# Mutating a minibinder against an EspA-like secreted protein

The target was an EspA-like secreted protein from Halodesulfovibrio.

Target sequence: MSIQFDKVGGPSGVGGDVVGGKSLSRMFAELQMLASDNAKTKATELMDAIKKRQTDLKDSYIVKNLLKELRPSADYKPVNINTKTFTDSTGKKRLLKDWMKDHGYKVSSSGERADEAAKKTHMNKNIFLGIQKLVGIKTTDVFLTNDDIKAAIPRITTHIESLSTDTQSQMIRLQDFMGQYNNYLQGAHRTTGDGKQTLNAILSR

Starting binder sequence: SSDEEEEELARIMENVKGLSEDELKDIIEFHEDVEEKIEEIEDNYGSGKISLEEYIELMMLAMWQLMDAEKVLRAVAKLQ

Co-folded model of the target and the binder:
């Protein structure tokens, strides 16, 4: 029994499927050929980490582009993003505010922004909050200012760069593991304790 | 006018139906106070009391307050 394992090609682009002729789907199929429960568990953990990073990478591009579209609307007042959605890379509809909070980007409520505006202009906070409510804005609605968007775009760009580097490294690690395990299986008629100990040490890292 | 403006006005008109006379007076006073604030911000910039960056920030906040107060007052006037 043998598992064929194609070499990794050149640098990958976003999405992981285009690099080197080795798709994530093919590696997943080869993973199912592993004979050891411990080896499957470790390889599955690596595969899941790769999938999470690839999803976040694609979603980060989607959000970055959405923020670029929103920036002109934030000229003199905050943009209400409370109900703003996007379709993520898996086809699921997601709230922009939740994605930004989960990734540690600054979001503020309408109430916080109105309070800040009233304090800076020395206007009555409670009346302005009442006006916001009459306009149809709830104090818990989530807002982005132009400055919030300007600050977020470079940070998302850095996050994308970090994810791309990490994803490529994890794919190399998975390919190395599968190659080492396939070599072990091809020599599986050897019963040396040293070979088994070496493989188990690799799998337990 | 656009369909979006008409829909916004209709929503605001529905929201203002429950306003008390006292609440309306407060909103009218707020609108007048924002107009005075805008003049003060202009004067403070012209006299050098605030920087250009401070002027832009305060004017953007005051314009936000002015425009939303005017949306409410316009909706109230339409219902009358």
């Amino acid at each position: 029994m043998s598992i064929q394992f194609d070499k990794v090609g050149g640098p990958s682009g976003v999405g992981g499927d285009v690099v080197g002729g080795k798709s994530l789907s093919r590696m997943f199929a080869e993973l199912q050929m592993l004979a050891s429960d411990n080896a499957k568990t470790k390889a599955t953990e690596l595969m899941d980490a790769i999938k999470k990073r690839q999803t976040d990478l694609k979603d980060s591009y989607i959000v970055k582009n959405l923020l670029k579209e929103l920036r002109p609307s934030a000229d003199y007042k905050p943009v209400n993003i409370n109900t703003k959605t996007f379709t993520d890379s898996t086809g699921k509809k997601r709230l922009l505010k939740d994605w930004m909070k989960d990734h540690g980007y600054k979001v503020s409520s309408s109430g916080e922004r109105a309070d800040e505006a009233a304090k800076k202009t020395h206007m009555n906070k409670n009346i302005f909050l009442g006006i916001q409510k009459l306009v149809g804005i709830k104090t818990t609605d989530v807002f982005l200012t132009n400055d919030d968007i300007k600050a977020a775009i470079p940070r998302i760009t850095t996050h994308i760069e970090s994810l791309s580097t990490d994803t490529q490294s994890q794919m190399i690690r998975l390919q190395d593991f599968m190659g080492q395990y396939n070599n072990y299986l091809q020599g599986a008629h050897r019963t040396t304790g040293d070979g088994k100990q070496t493989l188990n040490a690799i799998l337990s890292r | 006018s656009s369909d979006e403006e008409e829909e916004e006005l209709a929503r605001i008109m529905e929201n203002v139906k429950g306003l008390s006379e006292d609440e309306l007076k407060d909103i009218i006073e707020f609108h007048e106070d924002v107009e005075e604030k805008i003049e003060e911000i202009e004067d403070n910039y012209g006299s050098g009391k605030i920087s250009l960056e401070e002027y832009i920030e305060l004017m953007m906040l005051a314009m936000w307050q002015l425009m939303d107060a005017e949306k409410v007052l316009r909706a109230v006037a339409k219902l009358q």

All structures and binding effects described here came from computed models, not from measurements.

## Round 1: D68E

The D68E variant was predicted to bind the target better than the starting design. On binder helix 3, D68 had formed a hydrogen bond with target Q132 and touched V135. Glutamate gave up both contacts and lay against target F128 instead. Nearby, binder Q65 gained packing with target T121, and binder M67 with target K77.

Because the charge was unchanged, the benefit probably came from the extra methylene, which let the side chain reach the aromatic ring, together with the adjustments around it. This variant became the working design.

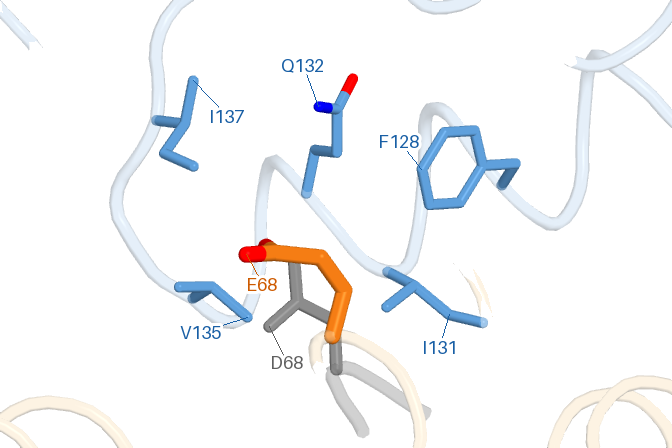
D68E near target F128, Q132 and V135, with the old side chain in gray, the new one in orange and target residues in blue. Throughout, dashed lines are the polar contacts of just the one model drawn; the text goes by what most predictions agree on, which may be fewer bonds.

## Round 2: F30L

With F30L applied, predicted binding to the target was greatly reduced. F30, on binder helix 2, had rested in a hydrophobic patch formed by target M123, I127, F128 and I131. With leucine there, the binder could not be placed reliably on the target.

Leucine is also hydrophobic, so that property alone was apparently insufficient. The patch may need the breadth of a flat aromatic ring. The working design kept F30.

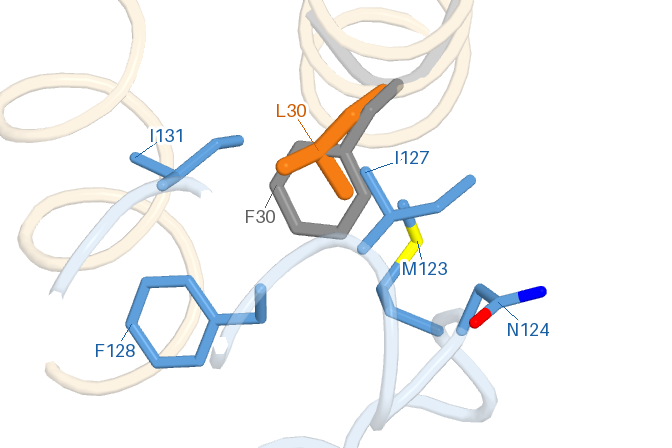
F30L laid onto the earlier design's pose, beside target M123, I127, F128 and I131.

## Round 3: I12M

Set against the working design, the I12M variant was modelled as a much weaker binder. I12, on binder helix 1, had leaned against target V135, and the variant gave no trustworthy complex in which to inspect new contacts.

Methionine is longer and more flexible than isoleucine and lacks its branch at the beta carbon. It may have fitted poorly in a space suited to a compact residue. The mutation was dropped.

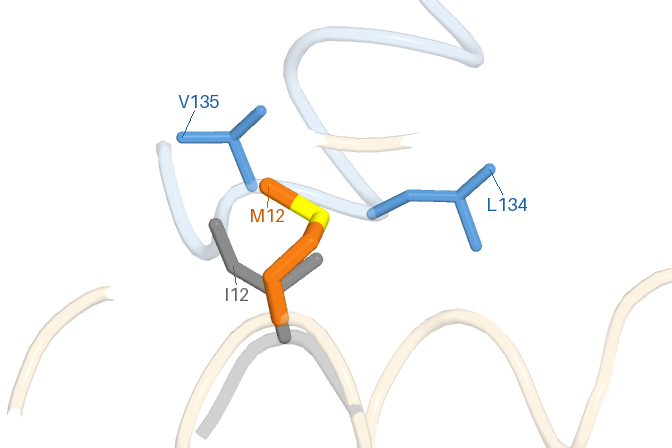
I12M overlaid on the earlier design's pose, with target L134 and V135.

## Round 4: W64M

Between the W64M variant and the working design, predicted binding was about the same. W64, on binder helix 3, had spread across target P78, R113, A114, A117 and F128, of which methionine retained only F128. Meanwhile, binder E68 gained a hydrogen bond to target Q132, and binder M60 shifted from target Y76 to D147.

These new interactions may have offset the loss of the indole ring, or the ring may have contributed less than its broad footprint suggested. With no clear gain, W64 stayed.

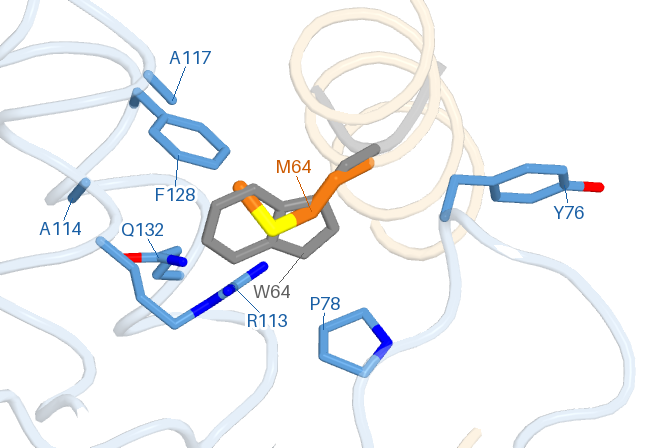
W64M among target P78, R113, A114, A117 and F128.

## Round 5: Q65Y

The Q65Y variant was predicted to bind the target far worse. Q65, on binder helix 3, had hydrogen-bonded to target T121 while fitting against T121, M123 and F128. No dependable binding arrangement emerged with tyrosine.

Tyrosine can also form hydrogen bonds, but its hydroxyl sits at the end of a bulky, rigid ring. A plausible reading was that this site required a slimmer, flexible chain. Q65 was retained.

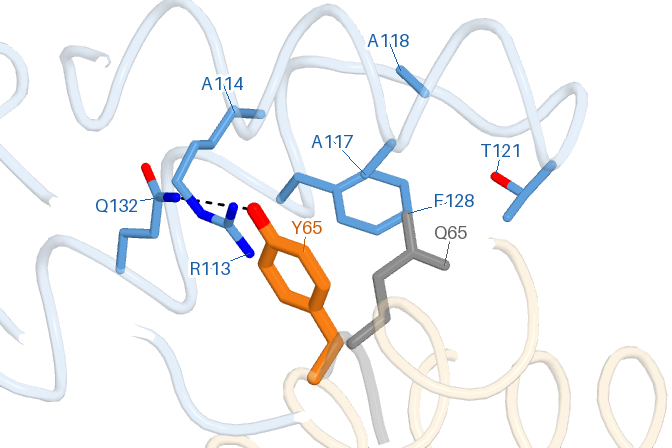
Q65Y with target A117, A118, T121 and F128.

## Round 6: N15L

With N15L applied, binding was expected to fall sharply. N15, on binder helix 1, had both touched target L134 and hydrogen-bonded to its backbone. The position of the leucine variant on the target was left uncertain.

Leucine resembles asparagine in shape, but its side chain cannot form hydrogen bonds. The result suggested that the bond to the backbone helped locate helix 1, and that added hydrophobicity could not replace it. The working design kept N15.

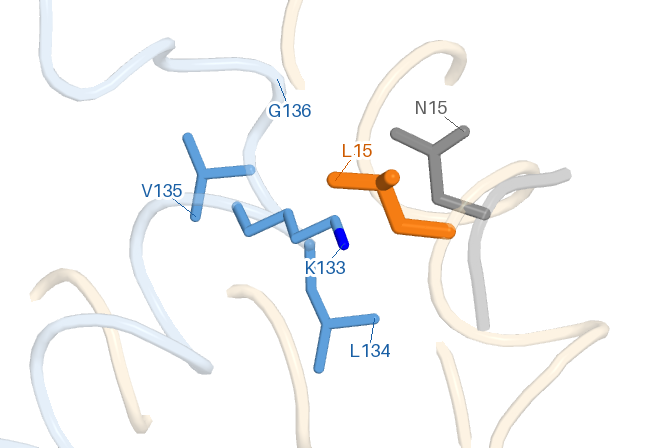
N15L laid onto the earlier design's pose, alongside target K133, L134, V135 and G136.

## Round 7: V16Y

Compared with the working design, the V16Y variant was a far weaker binder in the prediction. V16, on binder helix 1, had only grazed target L134, yet replacing it left no convincing model of the complex.

A light contact does not necessarily mean there is room to grow. The much larger tyrosine could have crowded the target or disturbed the binder's own helices, although the contacts did not reveal the cause. The mutation was set aside.

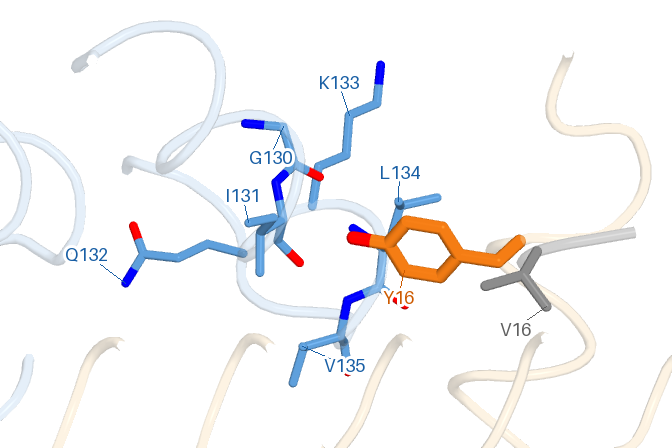
V16Y superimposed on the earlier design's pose, near target I131, L134 and V135.

## Round 8: I12T

Of the I12T variant and the working design, the variant was computed to bind tighter. Threonine preserved the contact that isoleucine had made with target V135. Along binder helix 1, E8 now also met target V135, and binder R11 hydrogen-bonded to that residue's backbone. On helix 3, binder V72 gained contact with target I131.

Threonine is beta-branched like isoleucine, but smaller. Together with I12M, this suggested that a compact side chain let helix 1 settle more favorably against the target. I12T joined D68E in the working design.

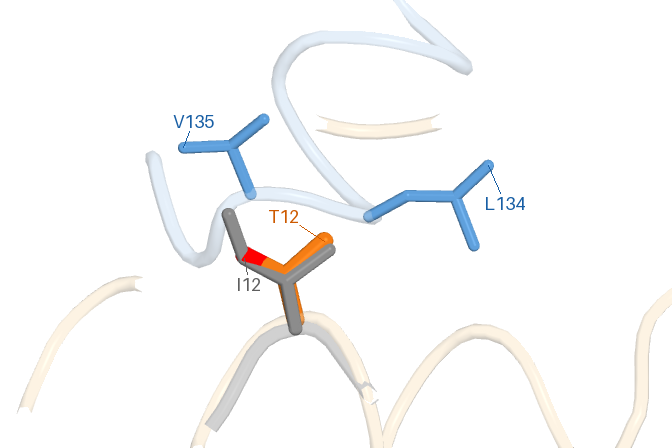
I12T next to target L134 and V135.

## Round 9: E8Y

The E8Y variant bound the target far worse in the prediction. E8, on binder helix 1, had come into contact with target V135 in the previous round. With tyrosine in its place, the binder had no well-defined seat on the target.

An aromatic ring can suit a valine neighbor, but here its bulk, or the loss of the negative charge, may have upset the placement of the helix. The contacts could not separate these possibilities. E8 was kept.

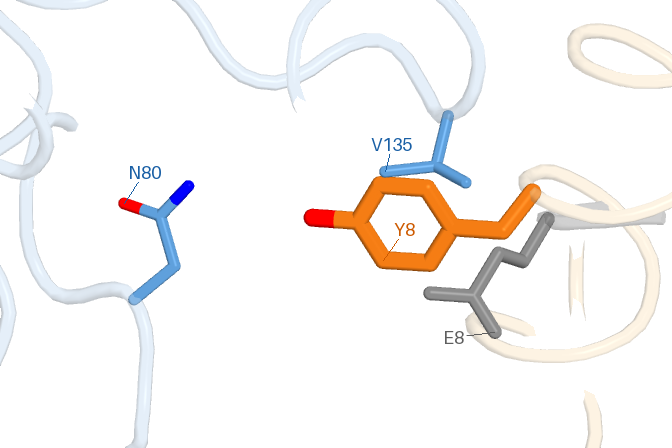
E8Y with target N80 and V135.

## Round 10: F30D

With F30D applied, modelled binding was severely reduced. The phenylalanine on binder helix 2 had covered target M123, I127, F128 and I131, whereas aspartate yielded no reliable complex.

Aspartate is short and charged, and burying it among nonpolar residues would cost it its hydration with little in return. As with leucine, the missing ring was probably central to the loss. F30 again stayed.

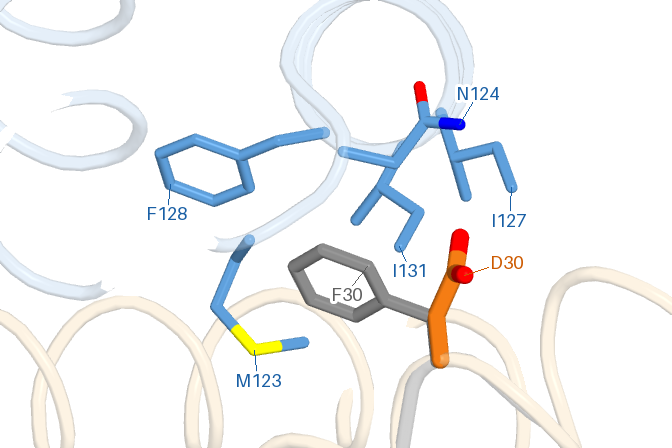
F30D placed on the earlier design's pose, facing target M123, I127, F128 and I131.

## Round 11: M63R

Set against the working design, the M63R variant was predicted to be a much stronger binder. M63, on binder helix 3, had lain against target Y76. Arginine did the same, and no contacts were gained or lost elsewhere.

The contacts therefore did not explain the large gain. Arginine can form a cation–π interaction with a tyrosine ring, and it also added positive charge to an acidic binder, but either explanation remained conjecture. M63R was carried forward with D68E and I12T.

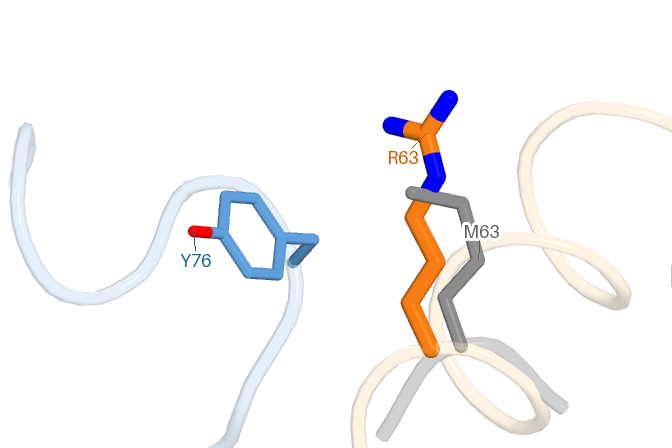
M63R beside target Y76.

## Round 12: E68L

The E68L variant and the working design were expected to bind about equally. On binder helix 3, leucine maintained the glutamate's contact with target F128 and also reached I137, while binder M60 picked up target D147.

A negative charge thus seemed unnecessary at position 68. Both glutamate and leucine met target F128, which the original aspartate had not, so nonpolar contact with that ring may have been the useful feature. The additional contacts brought no clear advantage, and E68 remained.

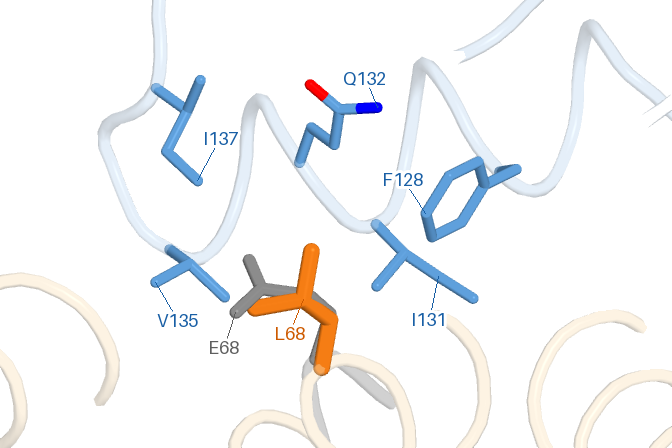
E68L near target F128, Q132 and I137.

## Round 13: Q65M

The Q65M variant was predicted to bind the target about as well as the working design. At this site on binder helix 3, methionine lost the hydrogen bond to target T121, stayed in contact with T121, M123 and F128, and added A117.

The hydrogen bond was apparently replaceable, perhaps because extra nonpolar contact made up for it. Glutamine and methionine are both slender and flexible, so the contrast with tyrosine pointed to shape as more important than polarity. Q65 was left in place.

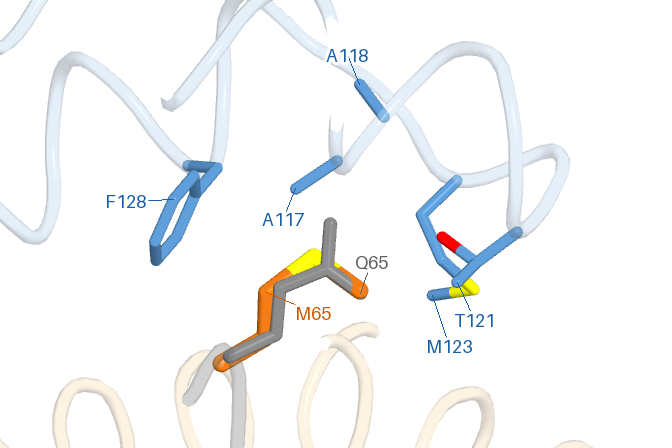
Q65M among target A117, T121, M123 and F128.

## Round 14: M60R

With M60R applied, predicted binding was roughly maintained. M60, on binder helix 3, had rested on target Y76. Arginine preserved that contact and formed salt bridges with target D75 and D147.

Salt bridges often bring little net benefit, because the charged groups must shed water and a long side chain must lose mobility. Such costs may have cancelled the attraction here. The mutation was not adopted.

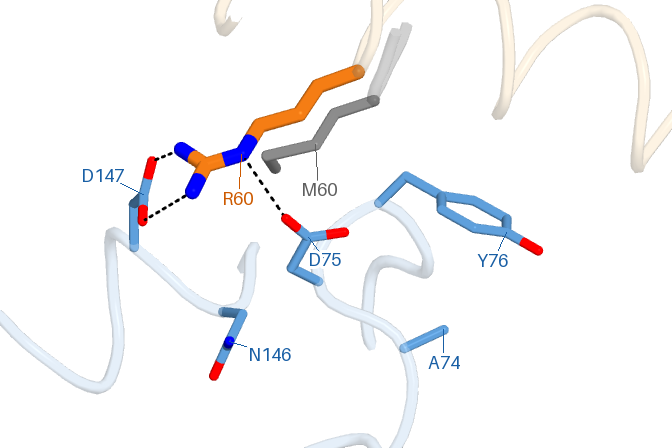
M60R with target D75, Y76 and D147.

## Round 15: F30G

Relative to the working design, the F30G variant was computed to be a far weaker binder. Glycine removed the side chain through which binder helix 2 had engaged target M123, I127, F128 and I131, and no credible bound arrangement was found.

Glycine can also destabilize a helix. However, helix-friendly leucine had fared very badly too, so loss of the aromatic ring was the simplest explanation for all three substitutions. F30 was retained.

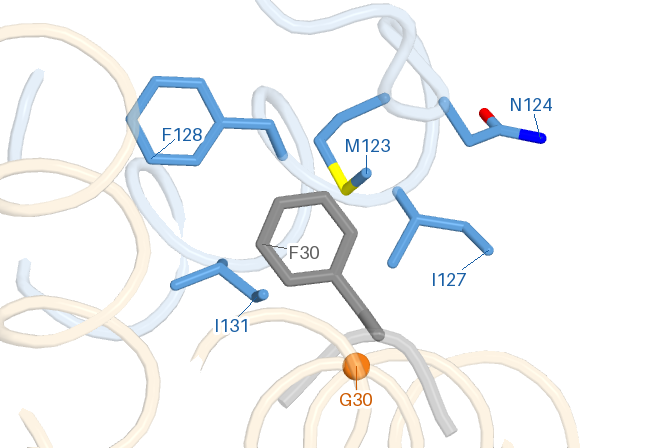
F30G overlaid on the earlier design's pose, with target M123, I127, F128 and I131.

## Round 16: V72I

Of the V72I variant and the working design, the variant was predicted to bind much more weakly. V72, on binder helix 3, had nestled against target I131 and L134. The isoleucine variant could not be positioned with any certainty.

Isoleucine keeps valine's hydrophobicity and branching and adds just one carbon. So large an effect suggested a snug site with little spare room, although no clash could be confirmed. The working design kept V72.

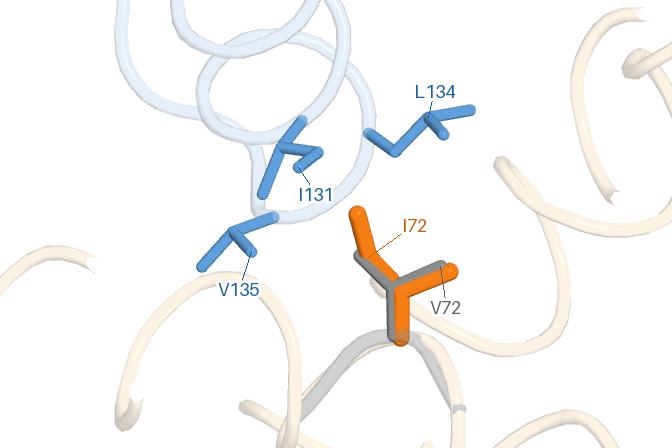
V72I laid onto the earlier design's pose, beside target I131, L134 and V135.

## The final design and what the target wanted

The best design overall carried D68E, I12T and M63R. It was predicted to bind far better than the starting design, and its interface was modelled with confidence.

Final binder sequence: SSDEEEEELARTMENVKGLSEDELKDIIEFHEDVEEKIEEIEDNYGSGKISLEEYIELMMLARWQLMEAEKVLRAVAKLQ

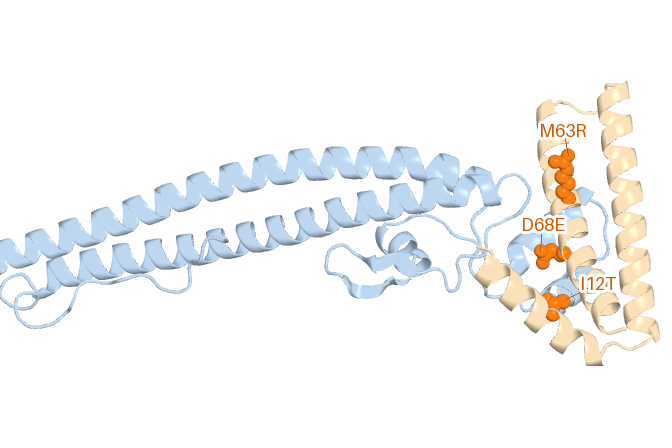
The whole final complex, with the target in pale blue, the binder in pale orange and the side chains changed by D68E, I12T and M63R as orange spheres.

The predictions favored covering the hydrophobic patch of target M123, I127, F128 and I131 with phenylalanine at binder position 30. Leucine, aspartate and glycine were all very poor substitutes.

Around target L134 and V135, they favored compact binder residues: threonine at 12, valine at 16 and 72, and asparagine at 15 with its hydrogen bond to the target backbone. The changes to avoid were tyrosine at 8 or 16, methionine at 12, leucine at 15 and isoleucine at 72.

On binder helix 3, the predictions strongly favored arginine at 63, against target Y76. Binder position 68 did best with a side chain that reached target F128, either glutamate or leucine, while position 65 accepted flexible glutamine or methionine but not tyrosine. Methionine could stand in for binder W64, and salt bridges from position 60 added no clear benefit, so more contacts did not by themselves mean tighter predicted binding.